Designing an antibody Fv against spliceosomal protein DIB1

The starting design is an antibody Fv whose heavy and light chains sit together across loops and helical segments of spliceosomal protein DIB1, from Dikarya. All structures and binding outcomes here are computed predictions, not experimental measurements.

Target sequence, possibly a single domain of the protein: MSYFLPHLPSGWHVDEAIKSEEDRVVVLRFGHDWDSQCMMMDETLYSVAEKVQNFAVIYLVDITEVPDFNKMYELYDPCTVMFFYRNKHIMIDLGTGNNNKI

Starting design: VH: EVQLVESGGGLVKPGGSLRLSCAASGFTFSDYRMNWVRQAPGKGLEWVGRIRSSAYGAPTDYAAPVKGRFTISRDDSKNTLYLQMNSLKSEDTAVYYCTTILYDLDTGVYTAYWGQGTLVTVSS VL: QSVLTQPPSVSGAPGQRVTISCTGSSSYIGPGGGVYWYQQLPGTAPKLIIYGINNRLSGVPDRFSASKSGPSASLAITGLQAEDEADYYCQSDDLITGTEMVFGTGTKVTVL

Structure prediction before any mutation:
């Protein structure tokens, strides 16, 4: 299902995507299209993408082909979703201590 | 120092075959996708196809005009990219380049590397 | 089918500004998209000079700049010099399919 959402092929594309949105949340799924956790997440993201398109835009990022953010955002889990608004990372508090991502 | 060196170009008759090689050095070849790009004399750049890293099973993608006739492969033990060209046509006459874009984690900079090109001429 | 469209040529006198447009669908240049810019001197391989918004490669002068607006990316050369006379190509990837690399039609810059 991941092939239905746009992919950002490099770190500079990720930067451009975050900077280009004035009024929408940028949602980035970091991982691999073939990973089972990513596949479950992508199915959910795909199912809501059109419904939320006025408020959010969703991109997929391969953490091997785009390693730029791996150390900075500690992208060591198989699947990570991060949120950006007006060029700022939105912290998500789920009570896990990983407030930077889900 | 990153280098890409193409070889194997030459004169071939229509319907013939030719195999191009691209020898890579100065980077971890197995980690990167590789592209073939061609340029007909006096014309613009045209993407031919690409191969992704072996970690992804080295999948290939091709431009429509060459699909079914050209095959891209890689040998990571030799740091070499290949283009097998079959059923050659006169419109395949071009300089063929191998190229890649590398990312430097230390500087955060993307850099494109191109070989010098190898000429393929398809003529009776 | 999908192409990045550039003007076939632009020209300017030394010291002037020229601009090269690169126009494509939103899957190439729209939100999350963008281009690499290559300079090709006669008889040589293309050389990456700038990508995205003003990410200049080492040795590329400040008079080269790049921007994006809507479905168009632009390369601007200010203070035009004789050595800038070359062919220029934009190049992008298709973000929707993830399967193809696309070059622009190419622009010849002539210094008058």
């Amino acid at each position: 299902m991941s092939y239905f959402l746009p992919h950002l092929p490099s770190g500079w594309h990720v930067d451009e995507a975050i900077k280009s949105e004035e009024d929408r949340v940028v949602v980035l799924r970091f991982g691999h299209d073939w990973d089972s956790q990513c596949m479950m997440m992508d199915e959910t993201l795909y199912s809501v993408a059109e419904k939320v398109q006025n408020f959010a835009v969703i991109y997929l990022v391969d953490i091997t082909e785009v390693p730029d953010f791996n150390k900075m955002y500690e992208l060591y889990d198989p699947c990570t979703v991060m949120f950006f608004y007006r060029n700022k990372h939105i912290m998500i508090d789920l009570g896990t201590g990983n407030n930077n991502k889900i | 120092e990153v280098q890409l060196v193409e070889s194997g170009g030459g004169l071939v008759k229509p319907g013939g075959s030719l195999r191009l090689s691209c020898a890579a050095s100065g980077f971890t070849f197995s980690d990167y996708r590789m592209n073939w790009v061609r340029q007909a004399p006096g014309k613009g750049l045209e993407w031919v196809g690409r191969i992704r890293s072996s970690a992804y099973g080295a999948p290939t993608d091709y431009a429509a005009p060459v699909k079914g006739r050209f095959t891209i492969s890689r040998d990571d033990s030799k740091n070499t990219l290949y283009l097998q060209m079959n059923s050659l046509k006169s419109e395949d006459t071009a300089v063929y380049y191998c190229t890649t874009i590398l990312y430097d984690l230390d500087t955060g900079v993307y850099t494109a590397y191109w070989g010098q090109g190898t000429l393929v001429t398809v003529s009776s | 089918q999908s192409v990045l469209t550039q003007p076939p040529s632009v020209s300017g006198a030394p010291g002037q500004r020229v601009t090269i447009s690169c126009t494509g669908s939103s899957s190439y240049i729209g939100p999350g998209g963008g281009v690499y810019w290559y300079q090709q001197l006669p008889g040589t391989a293309p050389k990456l000079i700038i990508y995205g918004i003003n990410n200049r490669l080492s040795g590329v002068p400040d008079r080269f700049s790049a921007s994006k607006s809507g479905p168009s990316a632009s390369l601007a050369i200010t203070g035009l010099q004789a050595e800038d006379e070359a062919d220029y190509y934009c190049q992008s990837d298709d973000l929707i399919t993830g399967t193809e690399m696309v070059f622009g039609t190419g622009t010849k810059v002539t210094v008058l």

Binder residues carry H: (heavy) or L: (light), and target residues have no prefix. Numbering runs sequentially along each chain rather than following an antibody scheme.

Three tyrosines, H:Y110, L:Y36 and L:Y51, gather around target W12. H:R33 and H:R52 form salt bridges with E65, beside H:Y56, while H:Y103 and H:L105 rest against P67. The light chain also reaches H7 and P9 through L:L95, and Y59 through L:P31. Each round modifies the current lead, the best design so far.

1. The changes H:Y103->K and H:Y110->T both fall in CDR-H3. H:Y103 lies against P67 and D68, H:Y110 covers S10 and W12 and hydrogen-bonds to the G11 backbone, and both hydrogen-bond to D68. Predicted binding is greatly reduced. The lysine makes a salt bridge with D68, but the threonine only grazes W12. Lost aromatic packing probably outweighs the new charge pair.

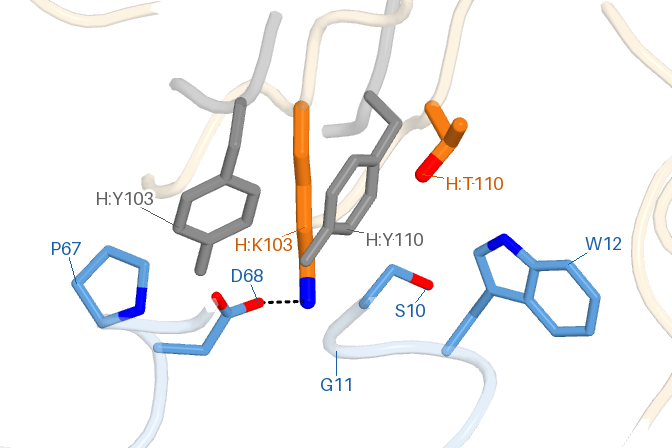
H:Y103->K and H:Y110->T, with old side chains in gray, new ones in orange, and target S10, G11, W12, P67 and D68 in blue. These views use one predicted model apiece and draw its polar contacts as dashes; the discussion ignores those that don't recur across predictions.

2. This round pairs H:D106->P in CDR-H3 with L:G34->A in CDR-L1. The aspartate has no lasting target contact, and the glycine brushes W12 and H13. The variant ranks far worse and cannot be placed reliably on the target. Proline may distort its loop, or the added methyl group may crowd the target helix.

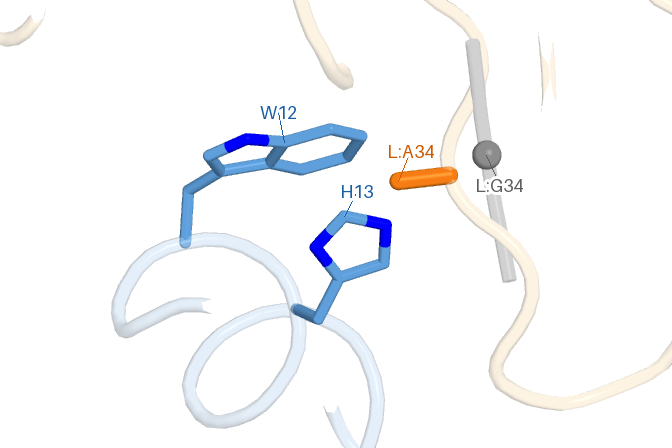
L:G34->A near W12 and H13, with the variant superimposed on the earlier pose.

3. H:Y110->N alone replaces the tyrosine that spans S10, G11, W12 and D68. The result is a large predicted loss, with no dependable binding geometry. Asparagine can form hydrogen bonds, but is probably too short to cover W12 while reaching D68.

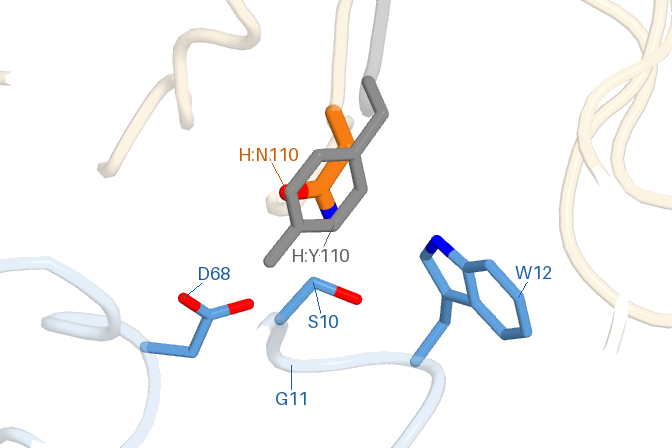
H:Y110->N beside S10, G11, W12 and D68.

4. L:Y36->T in CDR-L1 accompanies L:I53->M in CDR-L2. The tyrosine sits against W12 and H13 and hydrogen-bonds to W12, while the isoleucine just reaches E16. The pair underperforms badly in silico, and its placement is uncertain. Removing a ring beside W12 is the likelier cause, although the changes are not separated.

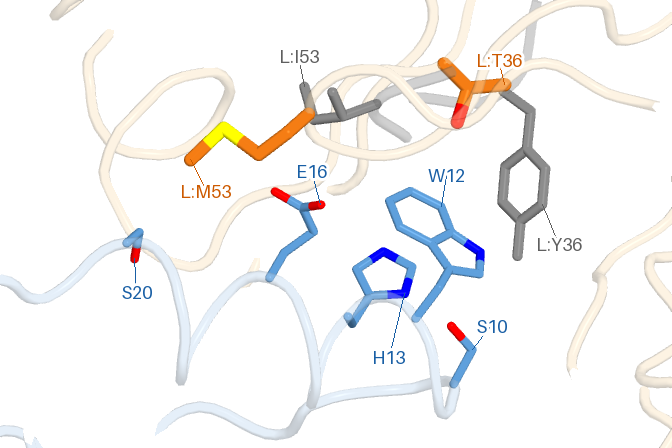
L:Y36->T and L:I53->M with S10, W12, H13, E16 and S20.

5. H:R33->L replaces the CDR-H1 arginine paired with E65, and H:Y110->F removes the hydroxyl from the tyrosine that bonds to G11 and D68. Predicted binding falls sharply, and no clear pose emerges. Either polar loss could be responsible, so whether phenylalanine alone would serve remains open.

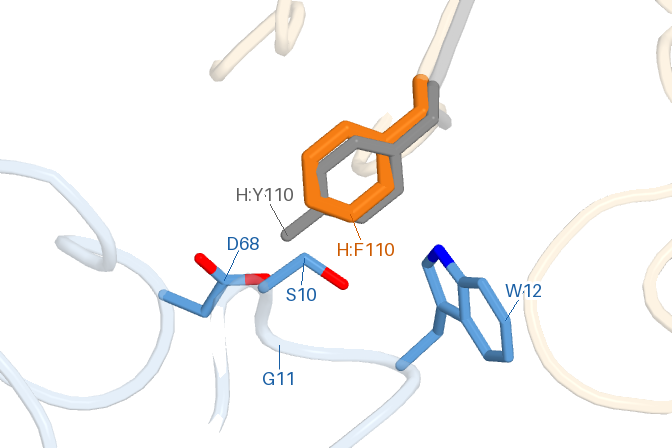
H:Y110->F among S10, G11, W12 and D68, with the variant overlaid on the earlier pose.

6. H:Y56->F in CDR-H2 is combined with L:G34->L. The tyrosine contacts W34, D62, T64 and E65, with a hydrogen bond to D62; the glycine skims W12 and H13. This design ranks far worse, and its contacts cannot be assigned with confidence. Leucine may be too bulky beside the helix, and the missing hydroxyl may also contribute.

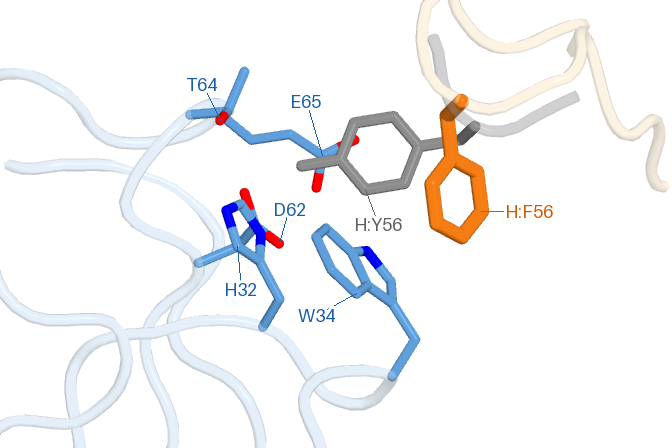
H:Y56->F near H32, W34, D62, T64 and E65, with the variant placed in the earlier pose.

7. H:A55->I alters a CDR-H2 residue with no stable target partner, while L:G34->A again alters the glycine next to W12 and H13. A large predicted loss follows, without a trustworthy pose. The recurrence suggests that L:G34 supplies needed space or backbone freedom, though it has not been changed alone.

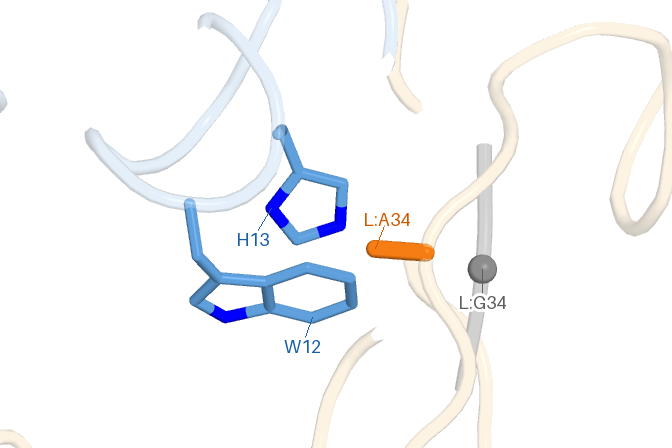
L:G34->A beside W12 and H13, with this variant superimposed on the earlier pose.

8. L:Y36->R exchanges the tyrosine that hydrogen-bonds to W12 and lies against W12 and H13. Predicted binding is reduced, so the starting design remains the current lead. Arginine still leans on W12 but loses the hydrogen bond and the H13 contact, apparently making it only a partial substitute for the ring.

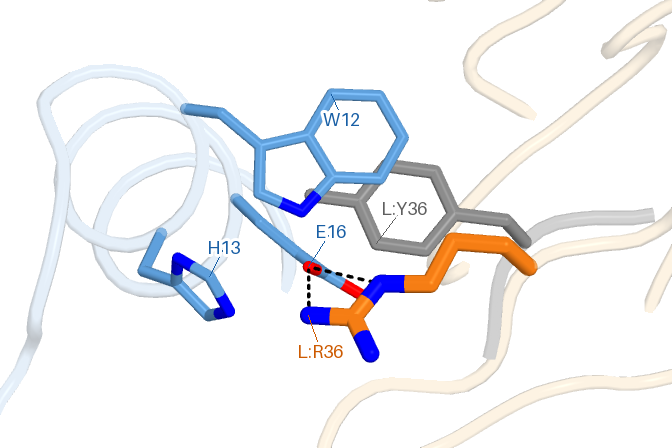
L:Y36->R with W12, H13 and E16, with the old binder overlaid on the new pose.

9. H:Y103->I comes with L:E100->T in CDR-L3. The tyrosine contacts P67 and hydrogen-bonds to D68, whereas the glutamate makes no persistent contact. The variant ranks better and becomes the current lead. Isoleucine keeps the packing against P67 and D68 without the hydrogen bond. Elsewhere, the H:S53 backbone bonds to E65 and L:D93 meets P9. Compact nonpolar packing may suffice at H:103, and removing a negative charge may help near an acidic surface, but neither change can be credited separately.

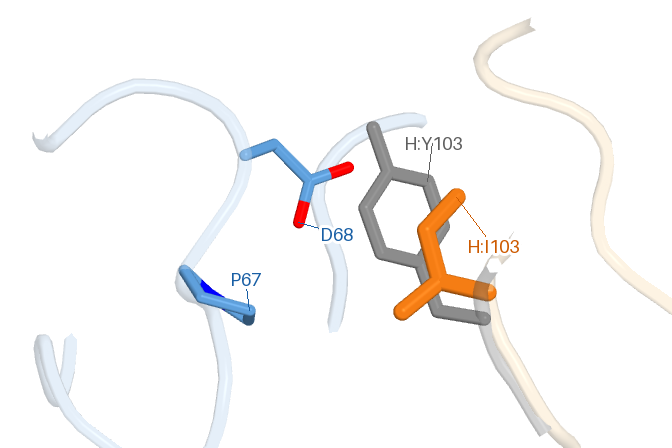
H:Y103->I beside P67 and D68.

10. L:G32->Q and L:G34->F add side chains to CDR-L1. L:G32 lightly touches L8, H13, A17, S20 and Y59, and L:G34 borders W12 and H13. The variant strongly underperforms the current lead in silico and has no well-defined placement. This loop probably lies too close to the target to accept so much bulk.

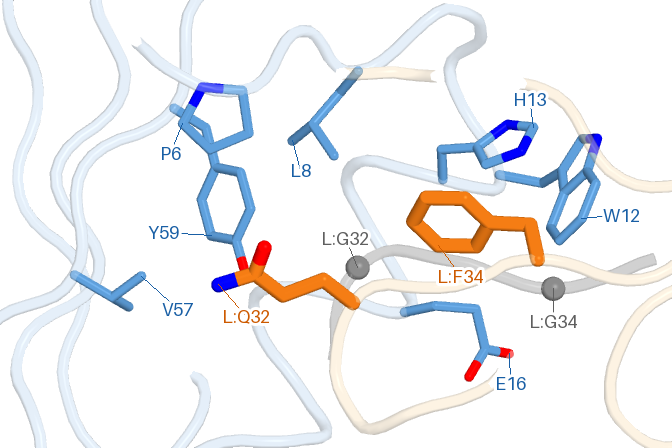
L:G32->Q and L:G34->F near L8, W12, H13, E16 and Y59, with the variant set onto the earlier pose.

11. L:P31->G replaces a CDR-L1 proline that, in the current lead, only grazes S20, E21 and Y59. The outcome is a predicted loss. Glycine retains a faint contact with Y59, while the L:I53 backbone bonds to E16 and L:L95 meets P6. These gains do not explain the result; proline may help hold the loop in shape.

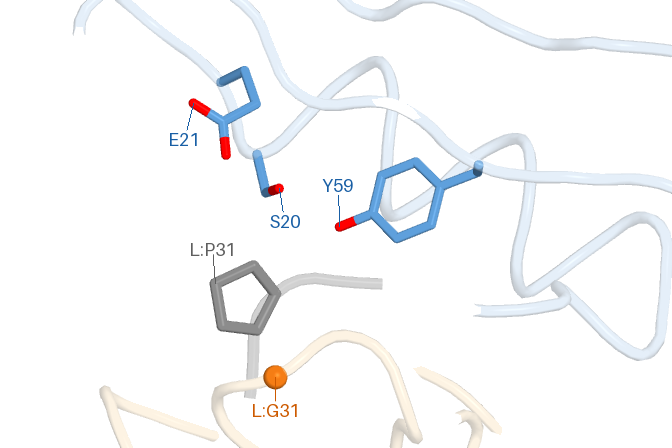
L:P31->G with S20, E21 and Y59.

12. L:M101->S shortens a CDR-L3 residue that makes no sustained target contact. Predicted binding is improved, and the change is carried forward. Serine makes no such contact either. H:Y56 gains packing with T64 and H:L105 with D68, and the L:G32 backbone bonds to Y59. Meanwhile, E65 loses its salt bridge to H:R52 and its bond to H:S53, and L:L95 leaves P9. The benefit seems indirect, perhaps a resettling of the loops.

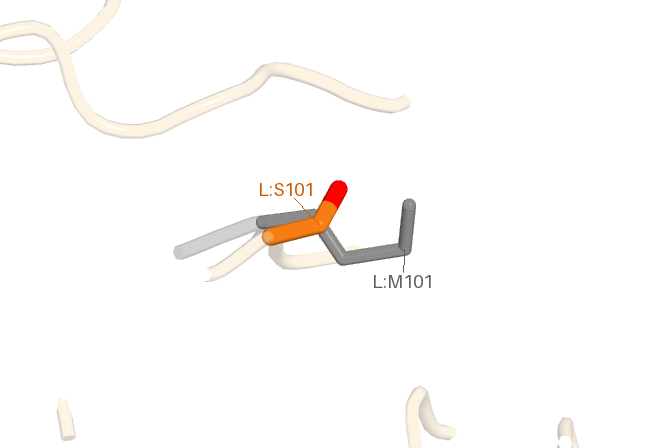
L:M101->S, with no target residue near enough to be drawn.

13. H:R52->K and H:Y56->S both alter CDR-H2. The arginine now rests against E65, and the tyrosine contacts D62, T64 and E65, hydrogen-bonding to D62. Predicted binding is essentially unchanged, and the current lead stays. Both new residues contact E65, which gains hydrogen bonds from H:S56 and H:S53. These may offset the lost tyrosine contacts.

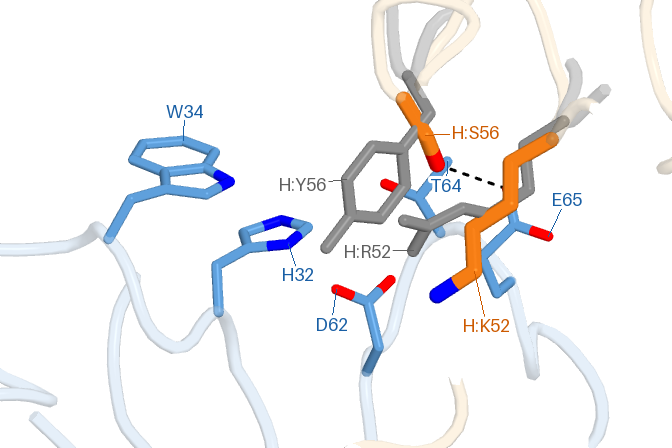
H:R52->K and H:Y56->S with H32, W34, D62, T64 and E65.

14. L:G52->R replaces a CDR-L2 glycine lying just within reach of W12 and E16. The variant ranks far worse. Arginine forms salt bridges with D15 and D68 and presses against D68 and F69, but the Fv adopts a different pose. The long side chain probably cannot fit the previous arrangement.

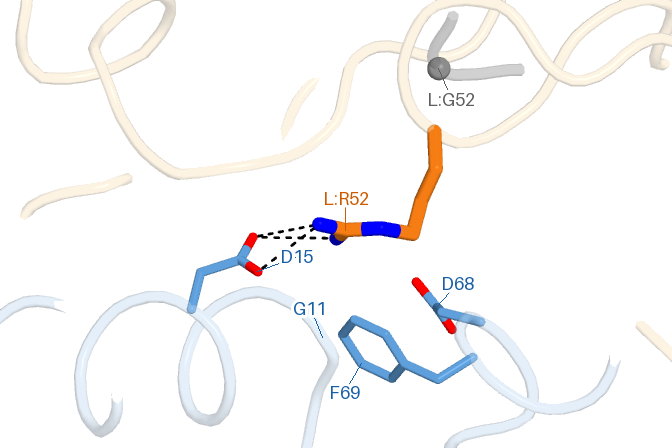
L:G52->R with G11, D15, D68 and F69, with the old binder superimposed on the new pose.

15. L:V35->I enlarges a CDR-L1 valine in marginal contact with W12. It underperforms in silico and is not kept. Isoleucine touches W12 just as lightly. H:R52 regains its E65 salt bridge and L:Y36 its H13 contact, but H:Y56 loses T64 and H:L105 loses D68. This exchange offers no clear explanation, though the extra volume may nudge neighboring loops.

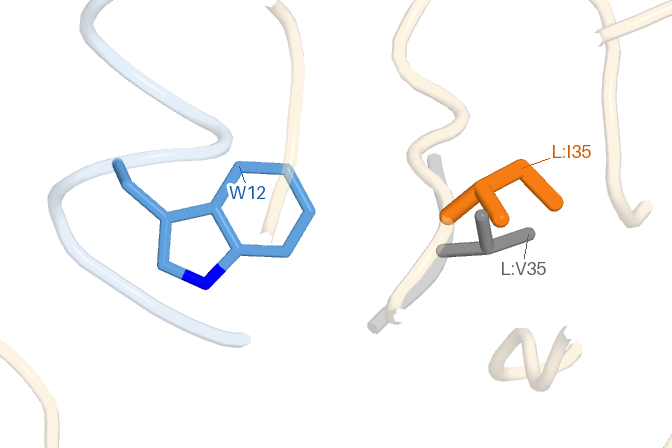
L:V35->I beside W12.

The best design is the lead from round 12, carrying H:Y103->I, L:E100->T and L:M101->S. It ranks far better than the start, and its interface is predicted with confidence.

Final design: VH: EVQLVESGGGLVKPGGSLRLSCAASGFTFSDYRMNWVRQAPGKGLEWVGRIRSSAYGAPTDYAAPVKGRFTISRDDSKNTLYLQMNSLKSEDTAVYYCTTILIDLDTGVYTAYWGQGTLVTVSS VL: QSVLTQPPSVSGAPGQRVTISCTGSSSYIGPGGGVYWYQQLPGTAPKLIIYGINNRLSGVPDRFSASKSGPSASLAITGLQAEDEADYYCQSDDLITGTTSVFGTGTKVTVL

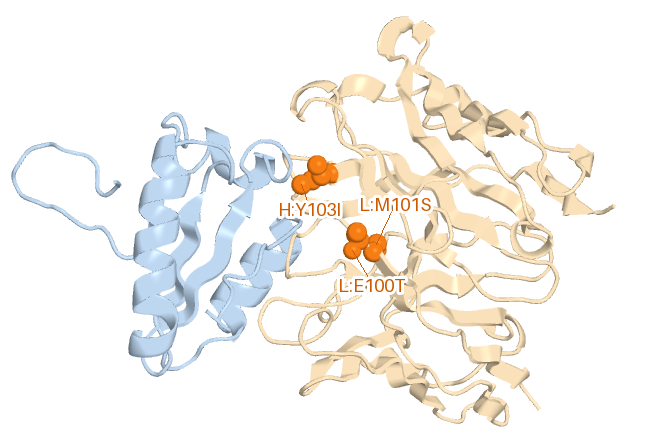
The final complex, with the target in pale blue, the binder in pale orange, and side chains that differ from the start as orange spheres.

Against this target, the predictions favor tyrosines around W12. Single changes support H:Y110 and L:Y36, which each combine ring packing with hydrogen bonding; L:Y51 joins them but is untested. At P67 and D68, the favored design uses nonpolar H:I103 and H:L105. At E65 it keeps the positive charge of H:R33, while H:52 and H:56 tolerate lysine and serine together. Light-chain backbone hydrogen bonds to H7, E16 and Y59 extend the interface.

The predictions also favor serine over methionine at L:101, accept threonine at L:100, and prefer to keep L:P31, L:V35 and L:G52. Glycine appears safest at L:32 and L:34, although that evidence comes only from paired changes. They disfavor removing the rings beside W12, adding bulk where the light chain approaches the target closely, and gaining salt bridges at the expense of the existing fit.